The binder, a nanobody, covered a mostly helical patch on the Link domain of mouse hyaluronan and proteoglycan link protein 3, where exposed hydrophobic side chains lay beside basic ones. All structures and binding changes described here were predicted by computation, and none was observed in an experiment.

Target sequence: GRVYYLENPKKLTLLEAREACQEDGAQISTVGQLFAAWKFRGLDRCDAGWLADGSARYPIVHPRLNCGPPEPGVRTFGFPDPHTRYGVYCYV

Starting nanobody, numbered sequentially along the chain: QLQLVESGGGLVQAGGSLRLSCTASGSTSDMGWFRQGPGKEREFVAYINWSGTEIYYADSVKGRFTISRDNAKNTLYLQMNSLKSEDTAVYYCAAEAASEPGNIVWGKGTRVTVSS

The two are predicted to dock like this:
Amino acid sequence: GRVYYLENPKKLTLLEAREACQEDGAQISTVGQLFAAWKFRGLDRCDAGWLADGSARYPIVHPRLNCGPPEPGVRTFGFPDPHTRYGVYCYV
Amino acid sequence: QLQLVESGGGLVQAGGSLRLSCTASGSTSDMGWFRQGPGKEREFVAYINWSGTEIYYADSVKGRFTISRDNAKNTLYLQMNSLKSEDTAVYYCAAEAASEPGNIVWGKGTRVTVSS
Repeated sequence: GRVYYLENPKKLTLLEAREACQEDGAQISTVGQLFAAWKFRGLDRCDAGWLADGSARYPIVHPRLNCGPPEPGVRTFGFPDPHTRYGVYCYV
Repeated sequence: QLQLVESGGGLVQAGGSLRLSCTASGSTSDMGWFRQGPGKEREFVAYINWSGTEIYYADSVKGRFTISRDNAKNTLYLQMNSLKSEDTAVYYCAAEAASEPGNIVWGKGTRVTVSS
């Protein structure tokens, strides 16, 4: 399995994000899948995306300006209102 | 260089239990378990950070599998309970070398077969 950030022209509500992964032949990623991809596969995106638990997060391997703290980590926006618009991380 | 050796795999009946071990030749930071079933891609099973304060599981194993580690022995564990035929796979240990951040090492795997 592989986690990827879905390249989509519009940002998505949580419901739309689940559907978008399914339409792409995938499933919305879990938090554990994202953490494993960040740590063991080097996934590095400064792009907030919905996850299966309703959180919005992004994984940083190489810290940079406007992408959270100066150390590597998976950043979180908590559990935003599901109608808020973000990208999405999908899992195949 | 850091080396990982898995052990504890075998044949077990559905509903049974196994405990996998992964011994590292040196100090590690984050560690994890992955598995590859017949005809499938390798998939995430469980993750644990160095201190054991961040632990995550794949949904398919939550409540049945427990990841733990003994840092004094450089050993990672996976306690697998209530095994199902779907759990049949080669299980791989992965770890980041503590002395070389970003250096990820994988074990050769240990085979688990769950018969019904």

Target F40 was surrounded by binder F34, Y47, A94 and I104, with F34 also reaching target A36 and Y47 reaching target F35 and K39. Binder F44 lay over target G32, Q33 and A36, and binder Y56 over target V31, G32 and F35. Target K39 formed salt bridges with binder D30 and E96, and binder R42 made a backbone-to-backbone hydrogen bond with target G1. Each step mutated the template, meaning the best binder so far.

Step 1 was I104L, in the CDR3 loop, where the isoleucine rested against target F40. The prediction was a large regression from the template. The model could no longer place the binder with confidence. Leucine has the same volume but branches farther from the backbone, so shape probably mattered here.

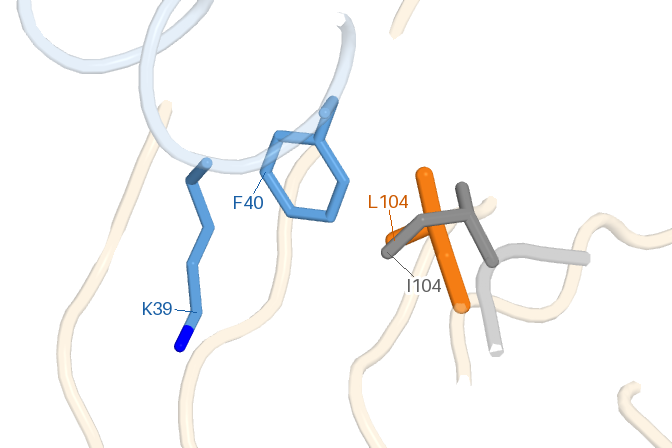
I104L near target K39 and F40, with the old side chain gray, the new one orange and target residues blue. Only one of the repeated predictions is pictured each time, with dashes for its possible hydrogen bonds; the text goes by what most predictions agree on, which may be fewer bonds.

Step 2, E54R, reversed the charge of a CDR2 residue that only grazed target F35. The variant's predicted grip was tighter than before, and it became the template. R54 now lay against F35. Arginine's long chain and flat cationic tip both suit an aromatic ring, which may explain the gain.

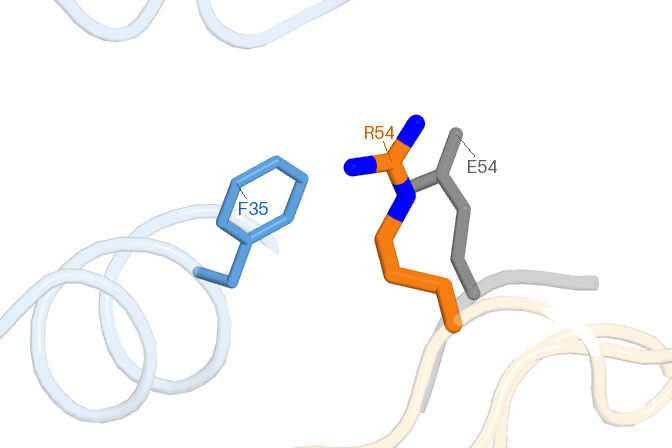
E54R beside target F35.

Step 3, Y47I, replaced a framework aromatic that contacted target F40 in this template. With this mutation the binder was expected to bind about as strongly, and Y47 was kept. Isoleucine still met F40, suggesting that a ring was not essential for that contact.

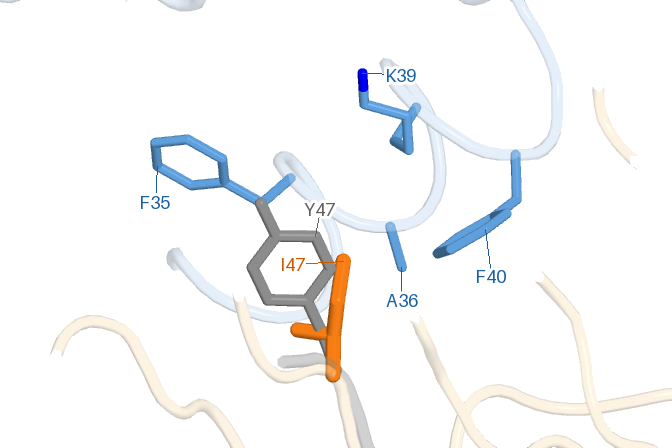
Y47I with target F35, A36, K39 and F40.

Step 4, Y56V, shortened the side chain spanning target V31, G32 and F35. Computed binding fell far below the template's, and no reliable pose emerged. A broad ring can cover the flat spot that a glycine leaves on a helix, and valine was probably too small to do so.

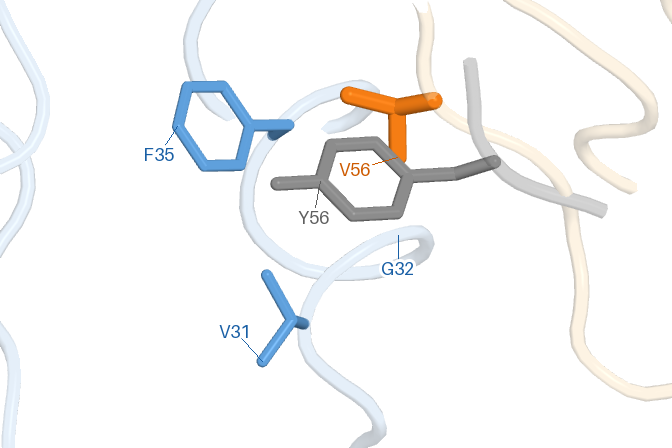
Y56V with target V31, G32 and F35.

Step 5, M31W, enlarged a residue at the end of CDR1 that had only marginal contact with target F40. The modelled grip tightened, and W31 was carried forward. Tryptophan also just brushed F40, so the contacts did not explain the gain. It may have steadied the binder's own loops.

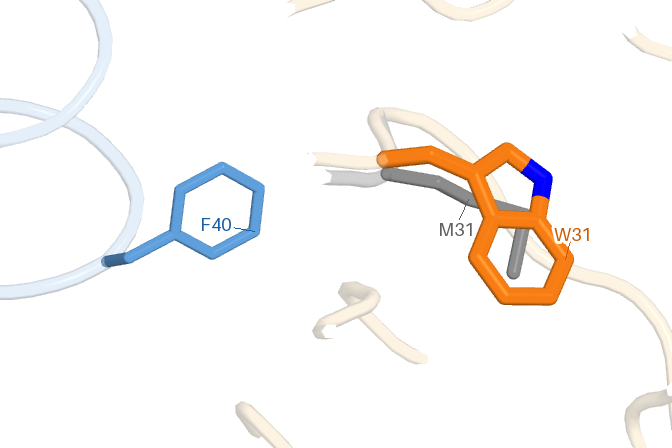
M31W near target F40.

Step 6, I104M, put a flexible, unbranched side chain where isoleucine now touched both target K39 and F40. The binder was predicted to bind far less strongly, and its placement became uncertain. As with leucine, hydrophobicity alone seemed insufficient.

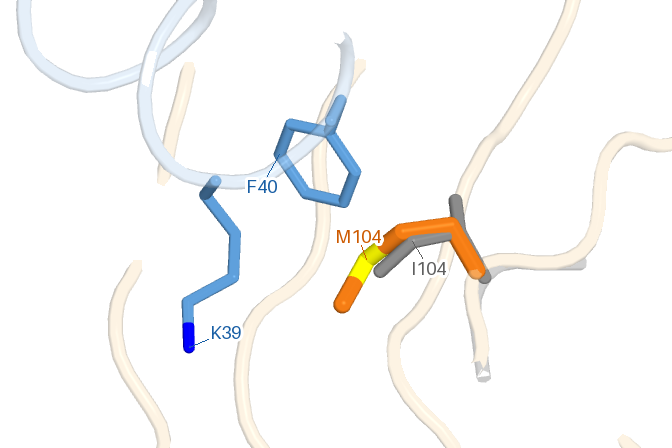
I104M beside target K39 and F40.

Step 7, I104D, placed a short acid at the same contact with target K39 and F40. The computed result was a large regression, with no dependable pose. Aspartate could in principle pair with the lysine, but losing nonpolar contact and putting a charge against F40 probably cost more.

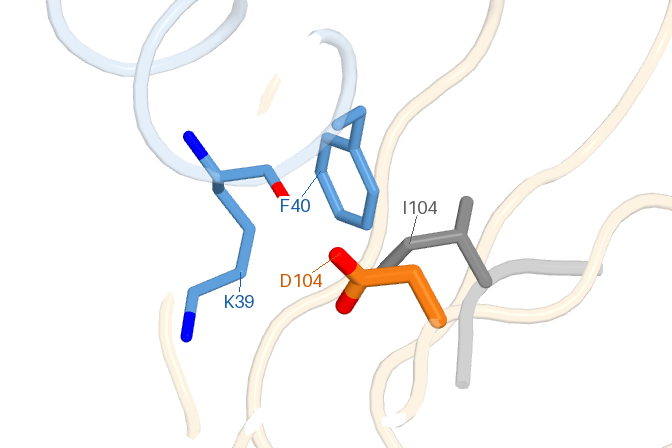
I104D beside target K39 and F40.

Step 8, A94Y, added a ring at the base of CDR3, where alanine's methyl group met target F40. The predicted grip was far looser than before. The model found no convincing arrangement, plausibly because tyrosine filled space that F40 needed.

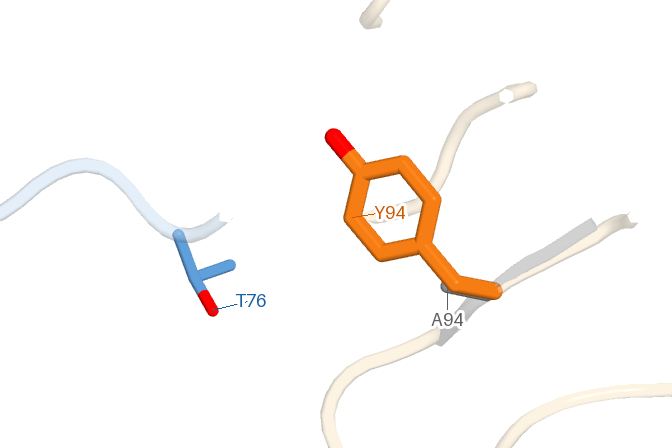
A94Y near target T76, with the old binder overlaid on the new pose.

Step 9, R54I, exchanged the arginine lying on target F35 for a branched hydrophobe. The binder was expected to bind less strongly, so R54 stayed. I54 made no lasting target contact, and a gained contact between binder Y47 and target K39 did not compensate. Isoleucine likely lacked the reach or the charge to engage F35.

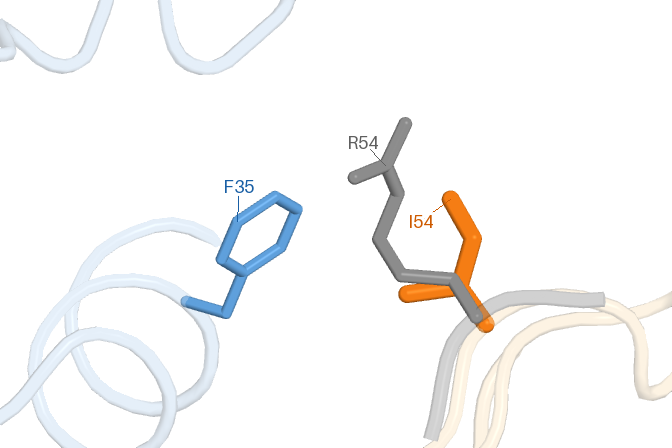
R54I near target F35.

Step 10, S29G, removed a CDR1 side chain with no consistent target contact. Predicted binding was essentially unchanged, and the template kept S29. Glycine also stayed clear of the target, while neighbouring D30 lost its salt bridge to target K39. That bridge therefore appeared to contribute little.

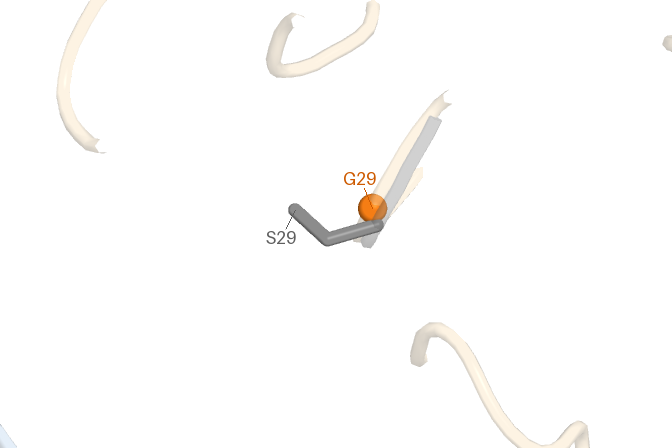
S29G, with no target residue close enough to draw.

Step 11, D30K, reversed the charge of the residue that touched target K39 and formed that bridge in the template. The modelled grip was far looser, and no trustworthy pose remained. Since losing the bridge had been tolerated in step 10, repulsion between the two lysines seemed the likelier cause.

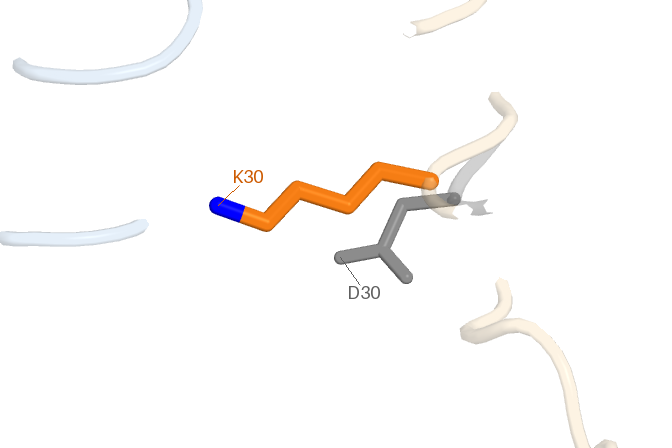
D30K, with the old binder overlaid on the new pose and no target residue near enough to draw.

Step 12, Y47L, changed a tyrosine that by then contacted both target F35 and F40. The binder was predicted to bind far less strongly and could not be placed reliably. Isoleucine had been tolerated here, so leucine's different branching may have fitted poorly. The comparison was imperfect, because the template had since acquired W31.

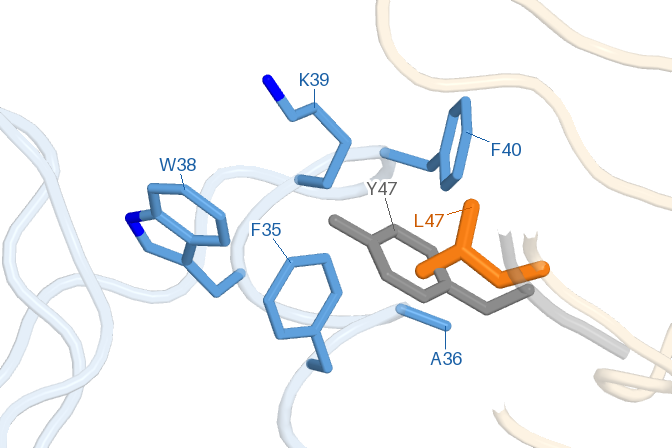
Y47L with target F35, A36, W38, K39 and F40.

Step 13, I104E, put a longer acid in place of the isoleucine against target K39 and F40. The prediction was a large regression from the template, without a well-defined pose. Extra reach apparently did not make a carboxylate acceptable beside F40.

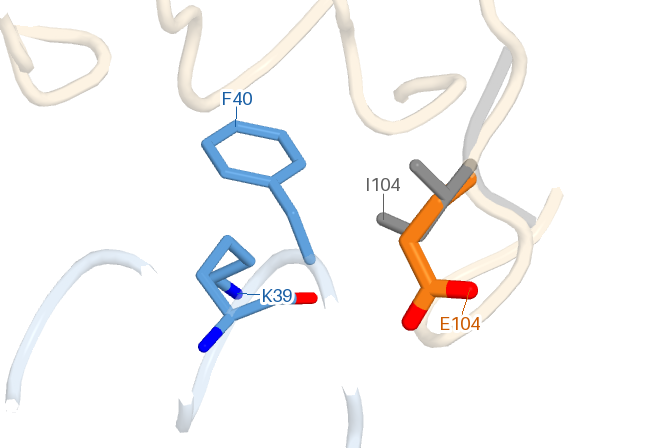
I104E beside target K39 and F40.

Step 14, G32Y, introduced a large side chain at a binder glycine that lay just within reach of target F40. The variant's computed grip was far looser, and its position on the target was uncertain. As with A94Y, the ring probably crowded the hollow that received F40.

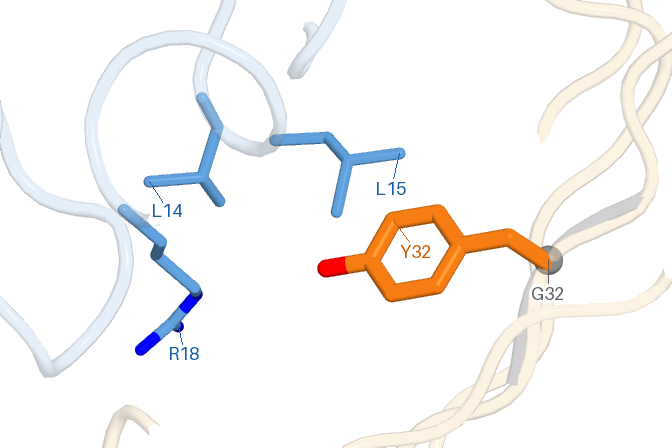
Binder G32Y with target L14, L15 and R18, the old binder overlaid on the new pose.

Step 15, S51D, added a negative charge at a CDR2 serine that had no persistent target contact. The binder was expected to bind more strongly, and D51 joined W31 and R54 in the template. Aspartate made no stable contact either, and the salt bridge from binder D30 to target K39 disappeared. The contacts left the gain unexplained, though longer-range attraction to the basic patch or a change in loop shape was possible.

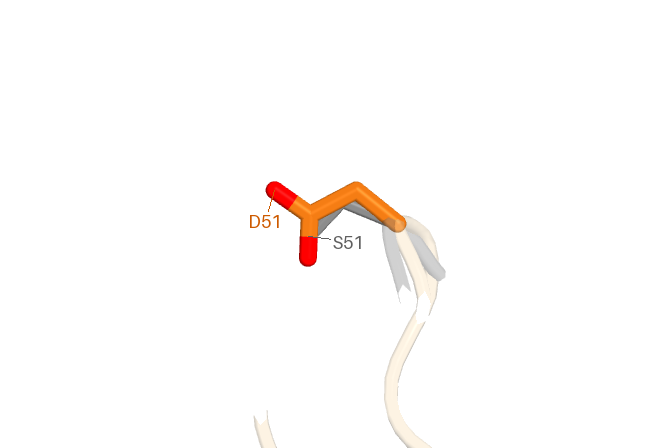
S51D, with no target residue close enough to draw.

Step 16, R54E, restored the original glutamate where arginine rested on target F35. The modelled result was a regression, and R54 was retained. Glutamate only skimmed F35. Binder D30 regained its bridge to target K39, while binder I104 lost contact with that lysine. In agreement with step 2, the contact with F35 seemed worth keeping.

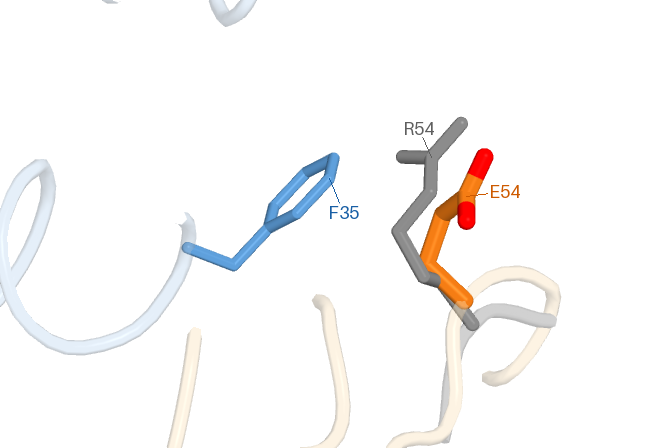
R54E near target F35.

Step 17 repeated I104M, now with D51 present, again replacing an isoleucine that touched target K39 and F40. The predicted grip was far looser than the template's. This time methionine kept both contacts, and binder D30 recovered its bridge to K39, so the contacts did not account for the loss. The stiffer, beta-branched isoleucine may have fitted more closely or supported CDR3 better.

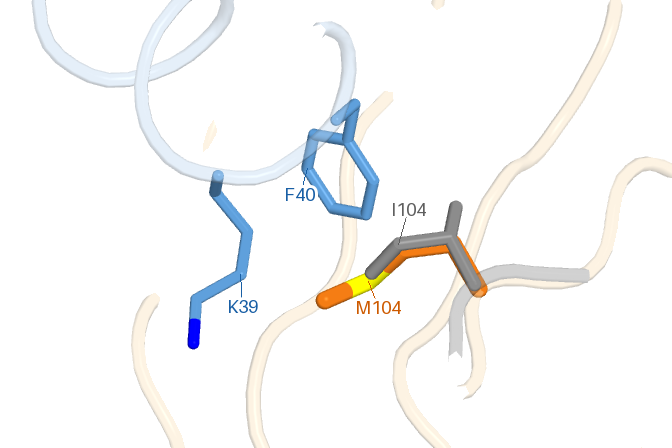
I104M in the D51 template, with target K39 and F40.

Step 18, R54K, swapped the arginine on target F35 for another long cation. The binder was predicted to bind about as strongly, and the template was left unchanged. Lysine also lay against F35, suggesting that length and positive charge mattered more than arginine's particular tip.

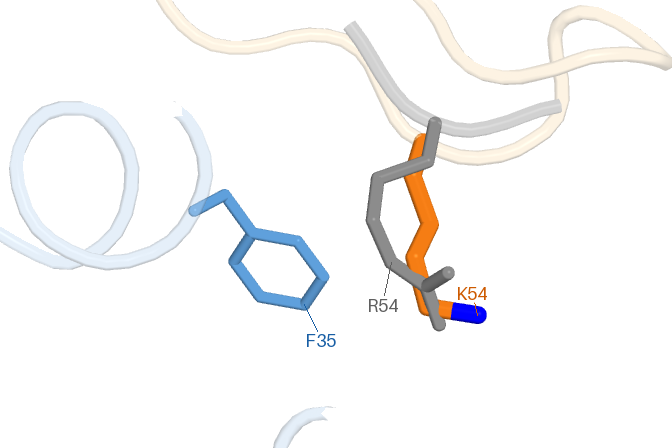
R54K beside target F35.

The best design overall was the template from step 15, carrying M31W, S51D and E54R. It was predicted to bind far better than the starting nanobody, with moderate confidence in the modelled interface.

Final sequence: QLQLVESGGGLVQAGGSLRLSCTASGSTSDWGWFRQGPGKEREFVAYINWDGTRIYYADSVKGRFTISRDNAKNTLYLQMNSLKSEDTAVYYCAAEAASEPGNIVWGKGTRVTVSS

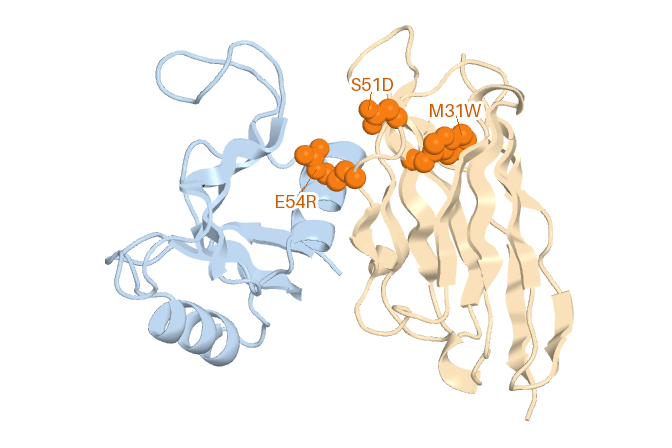
The whole final complex, with the target pale blue, the binder pale orange and the side chains changed by M31W, S51D and E54R as orange spheres.

The predictions favored a binder that enclosed target F40 in a closely fitting hydrophobic hollow, built from binder F34, Y47, A94 and I104. Position 104 needed isoleucine, since both similar hydrophobes and acids were heavily penalized. Binder positions 32 and 94 did best left small, with tyrosine to be avoided at either. Position 47 accepted tyrosine or, in an earlier template, isoleucine, but not leucine. Along the helix, the predictions favored tyrosine over valine at binder position 56 to cover target V31, G32 and F35, and a long cation at 54, arginine or lysine, against F35.

Near target K39, the predictions argued against lysine at binder position 30, although the D30 salt bridge itself appeared dispensable. Binder E96 still bridged to K39 in the final design and F34, R42 and F44 kept their contacts, but none of these was varied. Tryptophan at binder position 31 and aspartate at 51 were also favored, despite having little or no direct contact with the target.